Engineer: The target is DhaL, the ADP-binding subunit of PEP-dependent dihydroxyacetone kinase 2 from Cloacibacillus: MVKVMEKVRETAESYGGGDFKGMLSAVGMAVLNMGGGATVPLFGSLFSGMARAIPEGVSELTKEQLAEALKSGEARLLKFSKAPLGAKTMVDALTPAVAAFAECGGDIAASLEAARLAAHEGCMKTKDYVAHFGRAKNLGERALGVPDPGAVSVSIIFKAFAKTAAEN

The starting nanobody, numbered sequentially along its chain, is: QVQLVESGGGLVQPGGSLRLSCAASGFNIRFYLMNWYRQVPGQGLEWVTSIFLMGGTEYADSVKGRFTVSRDNPKSTVSLQMNSLKPEDTGVYYCMAEGVLEEGLKHWGQGTQVTVSS

Predicted structure:
Amino acid sequence: MVKVMEKVRETAESYGGGDFKGMLSAVGMAVLNMGGGATVPLFGSLFSGMARAIPEGVSELTKEQLAEALKSGEARLLKFSKAPLGAKTMVDALTPAVAAFAECGGDIAASLEAARLAAHEGCMKTKDYVAHFGRAKNLGERALGVPDPGAVSVSIIFKAFAKTAAEN
Amino acid sequence: QVQLVESGGGLVQPGGSLRLSCAASGFNIRFYLMNWYRQVPGQGLEWVTSIFLMGGTEYADSVKGRFTVSRDNPKSTVSLQMNSLKPEDTGVYYCMAEGVLEEGLKHWGQGTQVTVSS
Repeated sequence: MVKVMEKVRETAESYGGGDFKGMLSAVGMAVLNMGGGATVPLFGSLFSGMARAIPEGVSELTKEQLAEALKSGEARLLKFSKAPLGAKTMVDALTPAVAAFAECGGDIAASLEAARLAAHEGCMKTKDYVAHFGRAKNLGERALGVPDPGAVSVSIIFKAFAKTAAEN
Repeated sequence: QVQLVESGGGLVQPGGSLRLSCAASGFNIRFYLMNWYRQVPGQGLEWVTSIFLMGGTEYADSVKGRFTVSRDNPKSTVSLQMNSLKPEDTGVYYCMAEGVLEEGLKHWGQGTQVTVSS
């Protein structure tokens, strides 16, 4: 899953269009072109879903626009995964993060920090879950004590978002 | 070319079983929500089942417990095991793939006839 975050960073940094919708669409496509299990297409659906909620040509997002983009990305990921909370998947980190961002009363940077903390907490809770989906379902109770790899990747993504917002 | 081809339909007596197959070509089904629909005589198109990217499944109430959907992404196939078939299950069964990237991107097969009759 470190490779997914590296691909996201590389694509975002090399995108020359100057608009968030185009950048997120490019990131979604780049992630989908990676190999791996079902988690890779679902990360692609997250970023493409975020891009769908952003108007054409927007180069800076309001907090409200980013909250809507995160909700749209989450909704699309859920449409294709149908993974409930507690099933030891990336959703266990994503859903709390999206909610925390929307519920935070501060600016974008404060809201991304709230989302980072929620993603991390949700990720760590997966240590206590038995996997019901994906490759990890074959481990059964052997997956206990290990966080879900997709949830770890979500946590890393929100950590990167929060870091970037804090430096600007 | 993008194509979905259903097979395995036929005539079967009530209580019997059939296994349908949907073979995909021209695209990678790992990026797709895979679905079965059916056209029942005298009725519209009816959703039967979906199999999601992580392997989860959902079934229409009318088939739950009797039908099992599965996918084999390396072989580019989706299967529908139909047990305890009833005359009400008679219809043309369609495979449909919905992609994660673009809203409204759907690929449909040509259908395979299933007839449940004495």

Analyst: All structures and binding effects here are computed predictions, not experimental measurements.

Engineer: How does R30K+E98L+L101F fare? Binder Arg30 hydrogen-bonds to the target backbone at Met34, Gly36 and Gly37. Binder Glu98 forms a salt bridge with target Lys79, and binder Leu101 touches target Met29 and Leu32.

Analyst: It ranks far below the starting design, which remains the parent sequence. No reliable pose emerges. Losing arginine's branched hydrogen-bond donor or glutamate's charge could matter, but the effects cannot be separated.

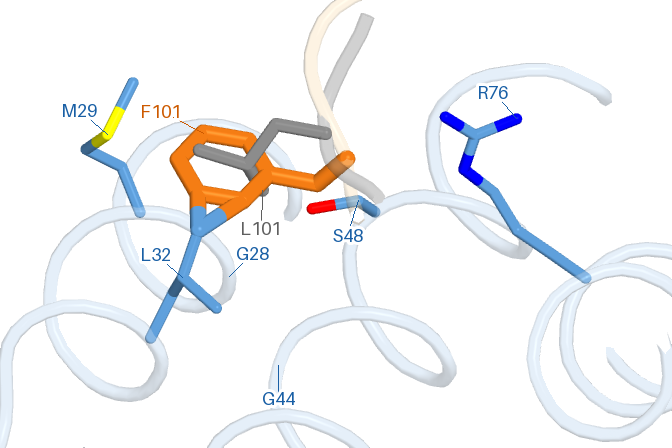
L101F is shown with the old side chain gray, the new one orange, and target residues, including Met29 and Leu32, blue. In every panel, a dashed line is a polar contact in that particular model; some don't hold up in repeat predictions, and the text doesn't count them.

Engineer: What about V100D+L101M? In CDR3, Val100 contacts target Leu32 and Phe80, next to the binder's Leu101.

Analyst: The pair is predicted to impair binding. Its placement is uncertain, though putting a charged aspartate between hydrophobic side chains is a plausible cost.

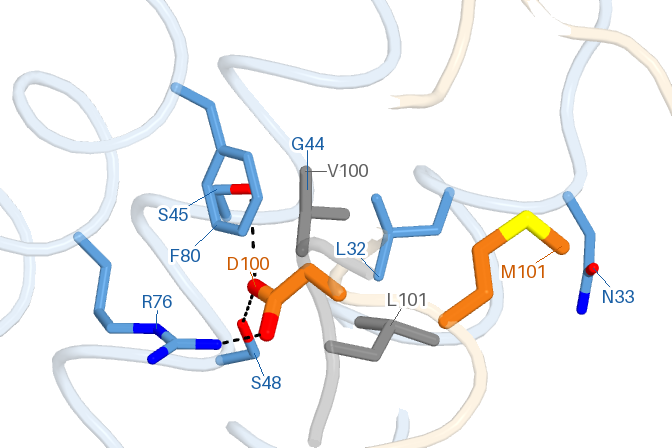
V100D+L101M is shown with target Leu32, Arg76 and Phe80.

Engineer: And L33T alone? Leu33 in CDR1 rests against target Phe80.

Analyst: It is predicted to be very harmful, and the binder has no dependable position. Threonine is shorter and more polar, so it probably covers the aromatic ring poorly.

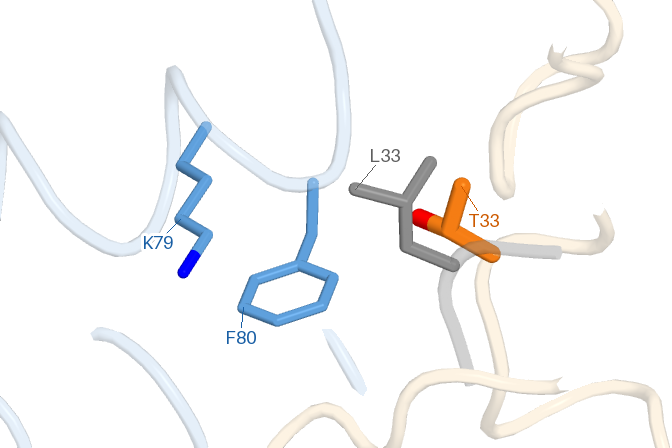
L33T appears with target Lys79 and Phe80.

Engineer: What does L53M+E58D do in CDR2? Binder Leu53 lies against target Pro41, Leu42 and Phe80, while binder Glu58 pairs with target Lys82.

Analyst: This candidate ranks much lower, without trustworthy contacts. Both mutations keep their chemical class, so leucine's shape or glutamate's reach may matter.

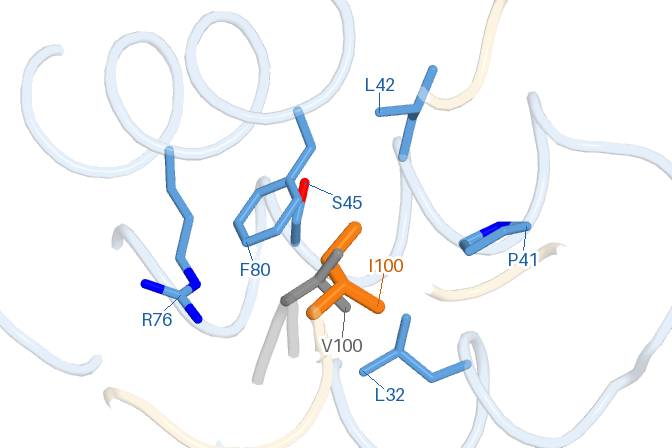
V100I is shown with target Leu32, Pro41 and Phe80.

Engineer: A separate candidate, which precedes that CDR2 pair, is R30K+V100I. Binder Arg30 holds the target's glycine-rich loop, and binder Val100 touches target Leu32 and Phe80. How does it compare with the parent sequence?

Analyst: It ranks lower, and its pose is unresolved. Lysine may not reproduce arginine's hydrogen bonds, or isoleucine may fit poorly. Neither this pair nor L53M+E58D is carried forward.

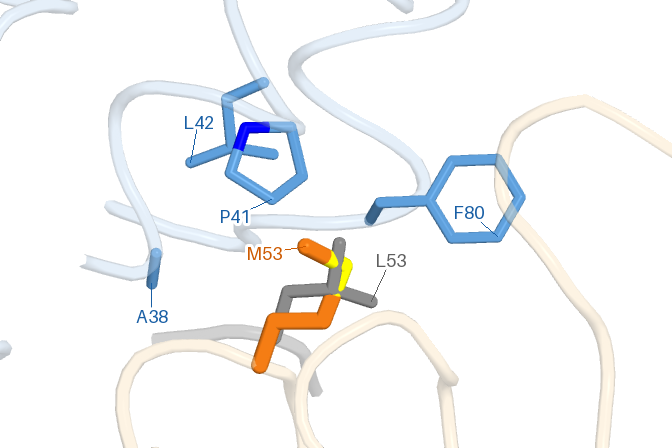
L53M appears with target Pro41, Leu42 and Phe80.

Engineer: How about M54L+G56A? In CDR2, Met54 contacts target Leu42, Ser81, Thr89 and Phe133, and the binder's Gly56 only grazes that phenylalanine.

Analyst: The modelled interface improves, and this becomes the parent sequence. Binder Leu54 keeps contact with target Leu42, Thr89 and Phe133, while binder Ala56 now rests on the phenylalanine. The added methyl group, the less flexible leucine, or both may help.

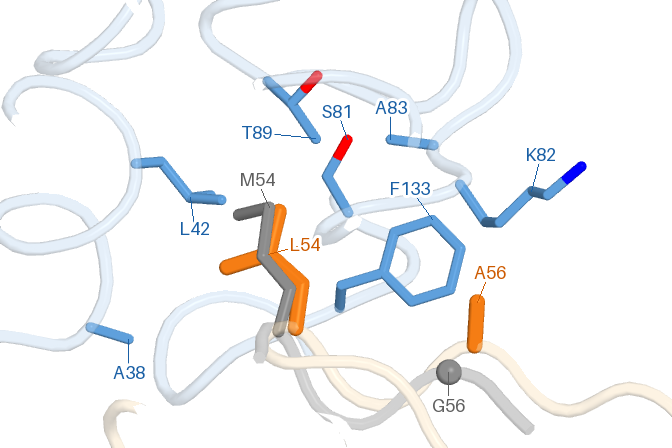
M54L+G56A is shown with target Leu42, Thr89 and Phe133.

Engineer: What happens with F52R+E98D? Binder Phe52 lies along target residues Lys79 to Lys82, and binder Glu98 pairs with the first of those lysines.

Analyst: Binding is predicted to be severely impaired, with no convincing pose. Arginine would bring positive charge near the lysines, and aspartate may be too short for the salt bridge.

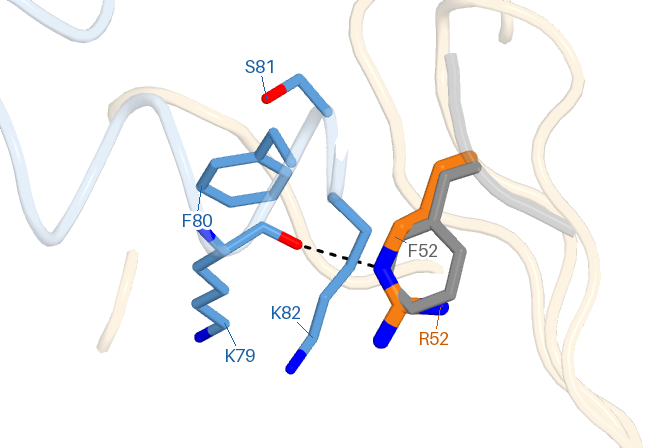
F52R appears with target Lys79, Phe80 and Lys82.

Engineer: And L33F+L53V? Both binder leucines touch target Phe80.

Analyst: The candidate ranks far lower and cannot be placed reliably. Enlarging one side chain while shortening the other may spoil the fit around that ring.

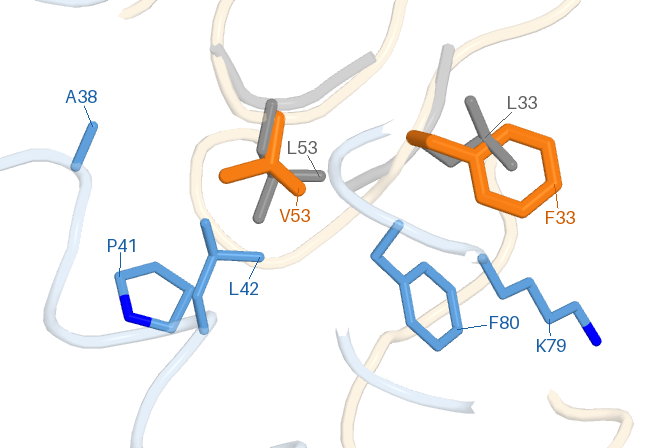
L33F+L53V is shown with target Pro41, Leu42 and Phe80.

Engineer: What about V100Y? Binder Val100 touches target Leu32, Ser45 and Phe80, and its backbone hydrogen-bonds to target Arg76.

Analyst: It is predicted to improve binding and joins the parent sequence. Tyrosine keeps those contacts, extends to target Pro41, Gly44 and Ser48, and hydrogen-bonds to the target backbone at Gly28 and Leu32. Binder Phe31 also gains contacts, although binder Leu101 leaves target Leu32. The ring probably fills space between the helices while its hydroxyl anchors it.

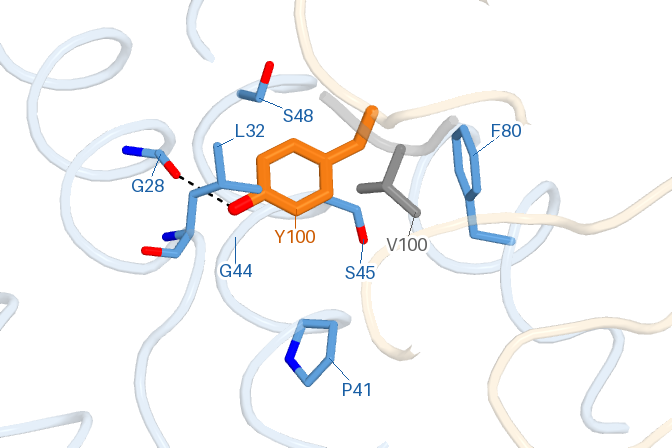
V100Y appears with target Gly28, Leu32, Gly44 and Ser48.

Engineer: How does Y100A+E103P compare? Binder Tyr100 occupies that space, and Glu103 in CDR3 forms a salt bridge with target Arg52.

Analyst: The modelled interface deteriorates. Alanine retains only target Phe80 and the backbone bond to target Arg76. Proline touches target Arg52 but cannot pair with its charge. Either the vacated space or the missing bridge could be responsible.

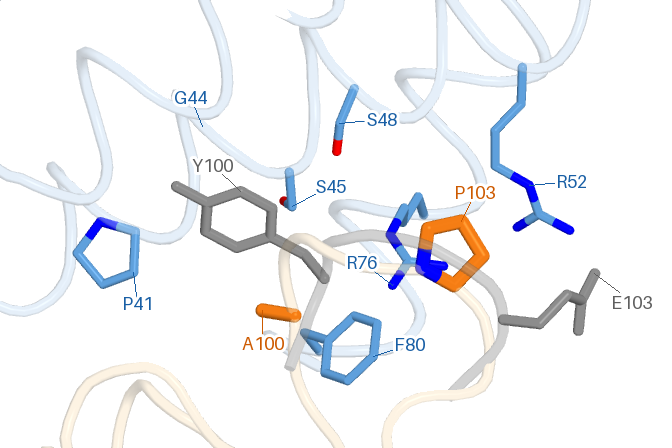
Y100A+E103P is shown with target Arg52, Arg76 and Phe80.

Engineer: What of L33A+L101V+E102V? Binder Leu33 meets target Phe80, binder Leu101 meets target Met29, and binder Glu102 just brushes target Arg52 and Arg76.

Analyst: It ranks much lower. Binder Ala33 still touches target Phe80, binder Val101 adds target Leu32, and binder Val102 makes little contact, while binder Phe31 loses some packing. Given L33T, shrinking Leu33 is a reasonable suspect, though it is not isolated here.

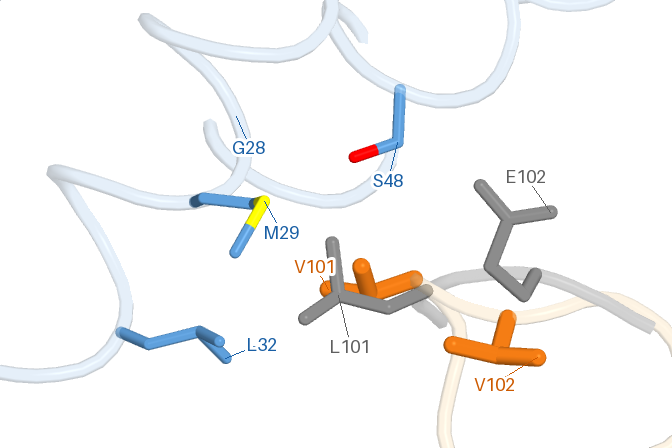
L101V+E102V appears with target Gly28, Met29 and Leu32.

Engineer: And L101V+E103P? The binder's leucine touches target Met29, and its glutamate pairs with target Arg52.

Analyst: Together they are predicted to be harmful. Valine reaches target Met29 and Leu32, but proline has no lasting contact. Both candidates containing E103P fall behind, which suggests that the salt bridge or the loop's freedom matters.

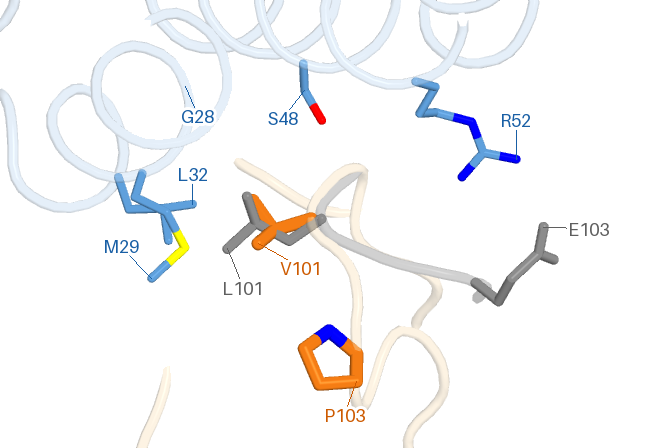
L101V+E103P is shown with target Met29, Leu32 and Arg52.

Engineer: What does L54F+Y100V+E102D give? Binder Leu54 sits by target Leu42 and Phe133, binder Tyr100 lies between the helices, and binder Glu102 skims target Arg52 and Arg76.

Analyst: The modelled interface deteriorates sharply. Phenylalanine touches the same residues as leucine, and aspartate's backbone bonds to target Arg76. Valine loses tyrosine's extended contacts, which probably contributes, although crowding at binder position 54 is also possible.

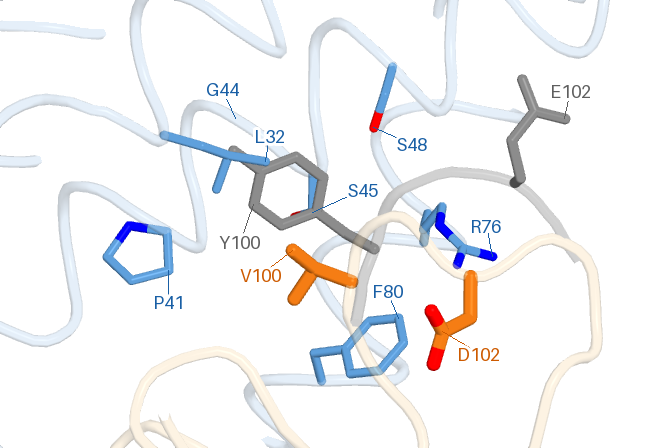
Y100V+E102D appears with target Leu32, Ser45, Arg76 and Phe80.

Engineer: How about Y100A+L101V+E102V? Binder Tyr100 reaches target Gly28, Gly44 and Ser48, binder Leu101 touches target Met29, and binder Glu102 hardly engages.

Analyst: It ranks higher and becomes the parent sequence. Binder Ala100 keeps target Arg76 and Phe80. Binder Val101 now contacts target Gly28, Met29, Leu32 and Gly44, with its backbone bonded to target Ser48, and binder Val102 covers target Met29. The loop seems to settle so that valine takes over much of tyrosine's site. Each mutation also occurs in lower-ranked candidates, so the benefit probably depends on the combination.

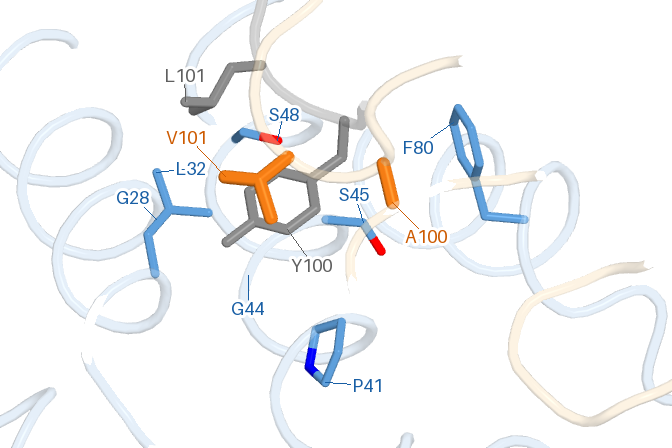
Y100A+L101V is shown with target Gly28, Leu32, Gly44 and Ser48.

Engineer: What follows from F52P+L53I+L54R? This CDR2 stretch covers target Lys79, Phe80 and Lys82, along with target Pro41, Leu42, Thr89 and Phe133.

Analyst: It is predicted to impair binding greatly. Proline keeps only target Lys82, while isoleucine preserves leucine's contacts. Arginine gains backbone hydrogen bonds but leaves target Leu42 and Thr89. The new bonds apparently cannot replace the lost hydrophobic packing.

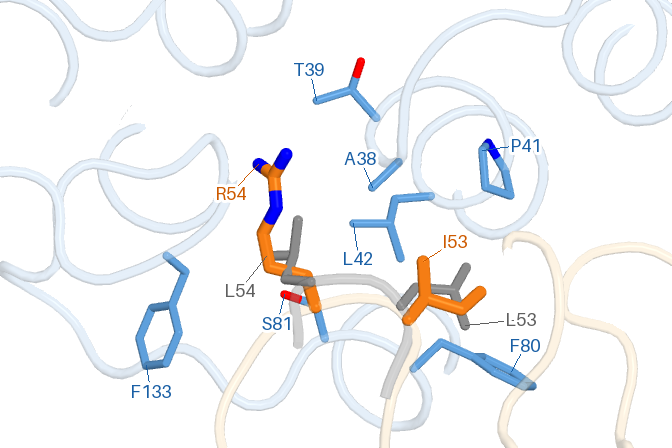
L53I+L54R appears with target Leu42, Phe80 and Phe133.

Engineer: And E98V+G99I? Binder Glu98 engages target Lys79 and Phe80, and binder Gly99 bonds through its backbone to target Arg76.

Analyst: This ranks far lower, with no well-defined pose. Valine cannot form the salt bridge, and isoleucine may prevent a backbone shape that glycine allows.

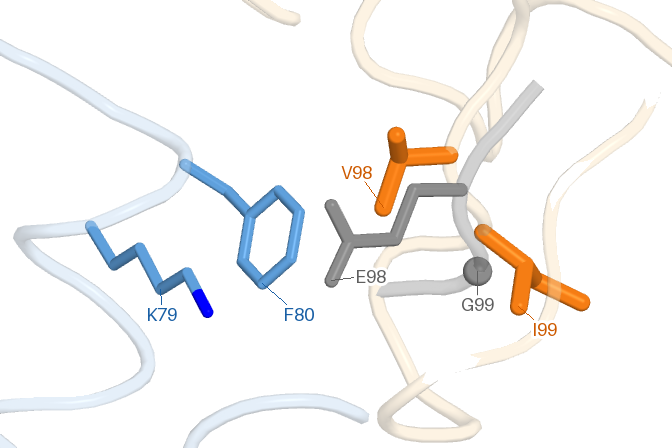
E98V+G99I is shown with target Lys79 and Phe80.

Engineer: What about R30N+F52W? Binder Arg30 bonds to the target backbone from Met34 to Gly37, and binder Phe52 touches target Lys79, Phe80 and Lys82.

Analyst: The pair is predicted to be harmful. Asparagine bonds only to target Gly36, while tryptophan stays on the same patch and bonds to the backbone of target Lys79. The reduced hold on the glycine-rich loop seems the likelier cause.

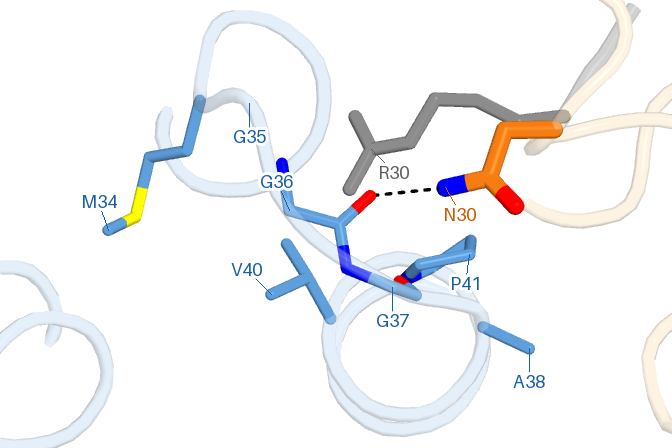
R30N appears with target Met34, Gly35, Gly36 and Gly37.

Engineer: How does R30L+G55L+E98T fare? Binder Arg30 holds that loop, binder Gly55 has no consistent contact, and binder Glu98 pairs with target Lys79.

Analyst: The modelled interface deteriorates severely. Binder Leu30 touches target Gly37, Ala38 and Pro41 without hydrogen bonds, and binder Leu55 finds no stable partner. Binder Thr98 keeps target Phe80 but loses the salt bridge. Packing alone probably cannot replace those polar interactions.

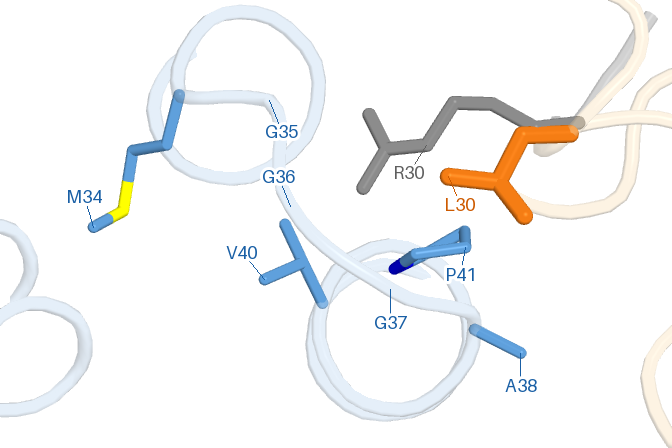
R30L is shown with target Gly37, Ala38 and Pro41.

Engineer: Which design is best overall?

Analyst: It carries M54L+G56A+V100A+L101V+E102V relative to the start, ranks far higher, and has a confidently predicted interface: QVQLVESGGGLVQPGGSLRLSCAASGFNIRFYLMNWYRQVPGQGLEWVTSIFLLGATEYADSVKGRFTVSRDNPKSTVSLQMNSLKPEDTGVYYCMAEGAVVEGLKHWGQGTQVTVSS

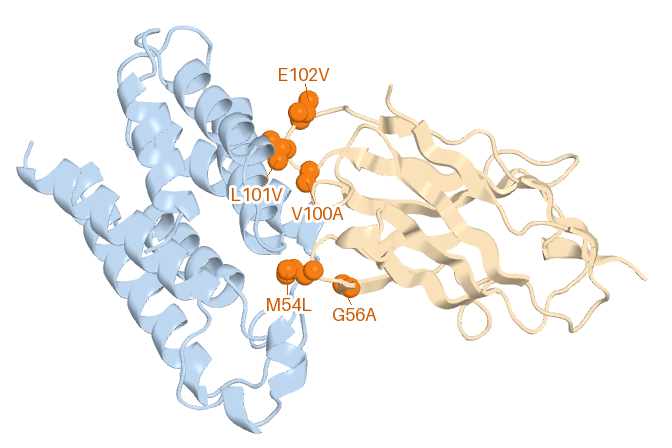
The final complex shows the target in pale blue and the binder in pale orange, with side chains that differ from the start as orange spheres.

Engineer: What does this target want from a binder?

Analyst: The predictions favor a closely fitted hydrophobic centre with polar anchors. Binder Leu33, Phe52 and Leu53 surround target Phe80, while binder Leu54 and Ala56 cover target Phe133. Binder Arg30 supplies hydrogen bonds to the glycine-rich loop, and binder Glu58, Glu98 and Glu103 pair with target Lys82, Lys79 and Arg52, respectively.

In CDR3, they favor filling the space by target Gly28, Leu32 and Gly44, either with binder Tyr100 or, better, with Ala100, Val101 and Val102 together. They disfavor a small polar residue at binder position 33. Less certainly, because the mutations come in groups, they also disfavor replacing Arg30, removing or shortening the paired glutamates, adding charge at binder positions 52, 54 or 100, enlarging Gly99, and putting proline in the contacting loops.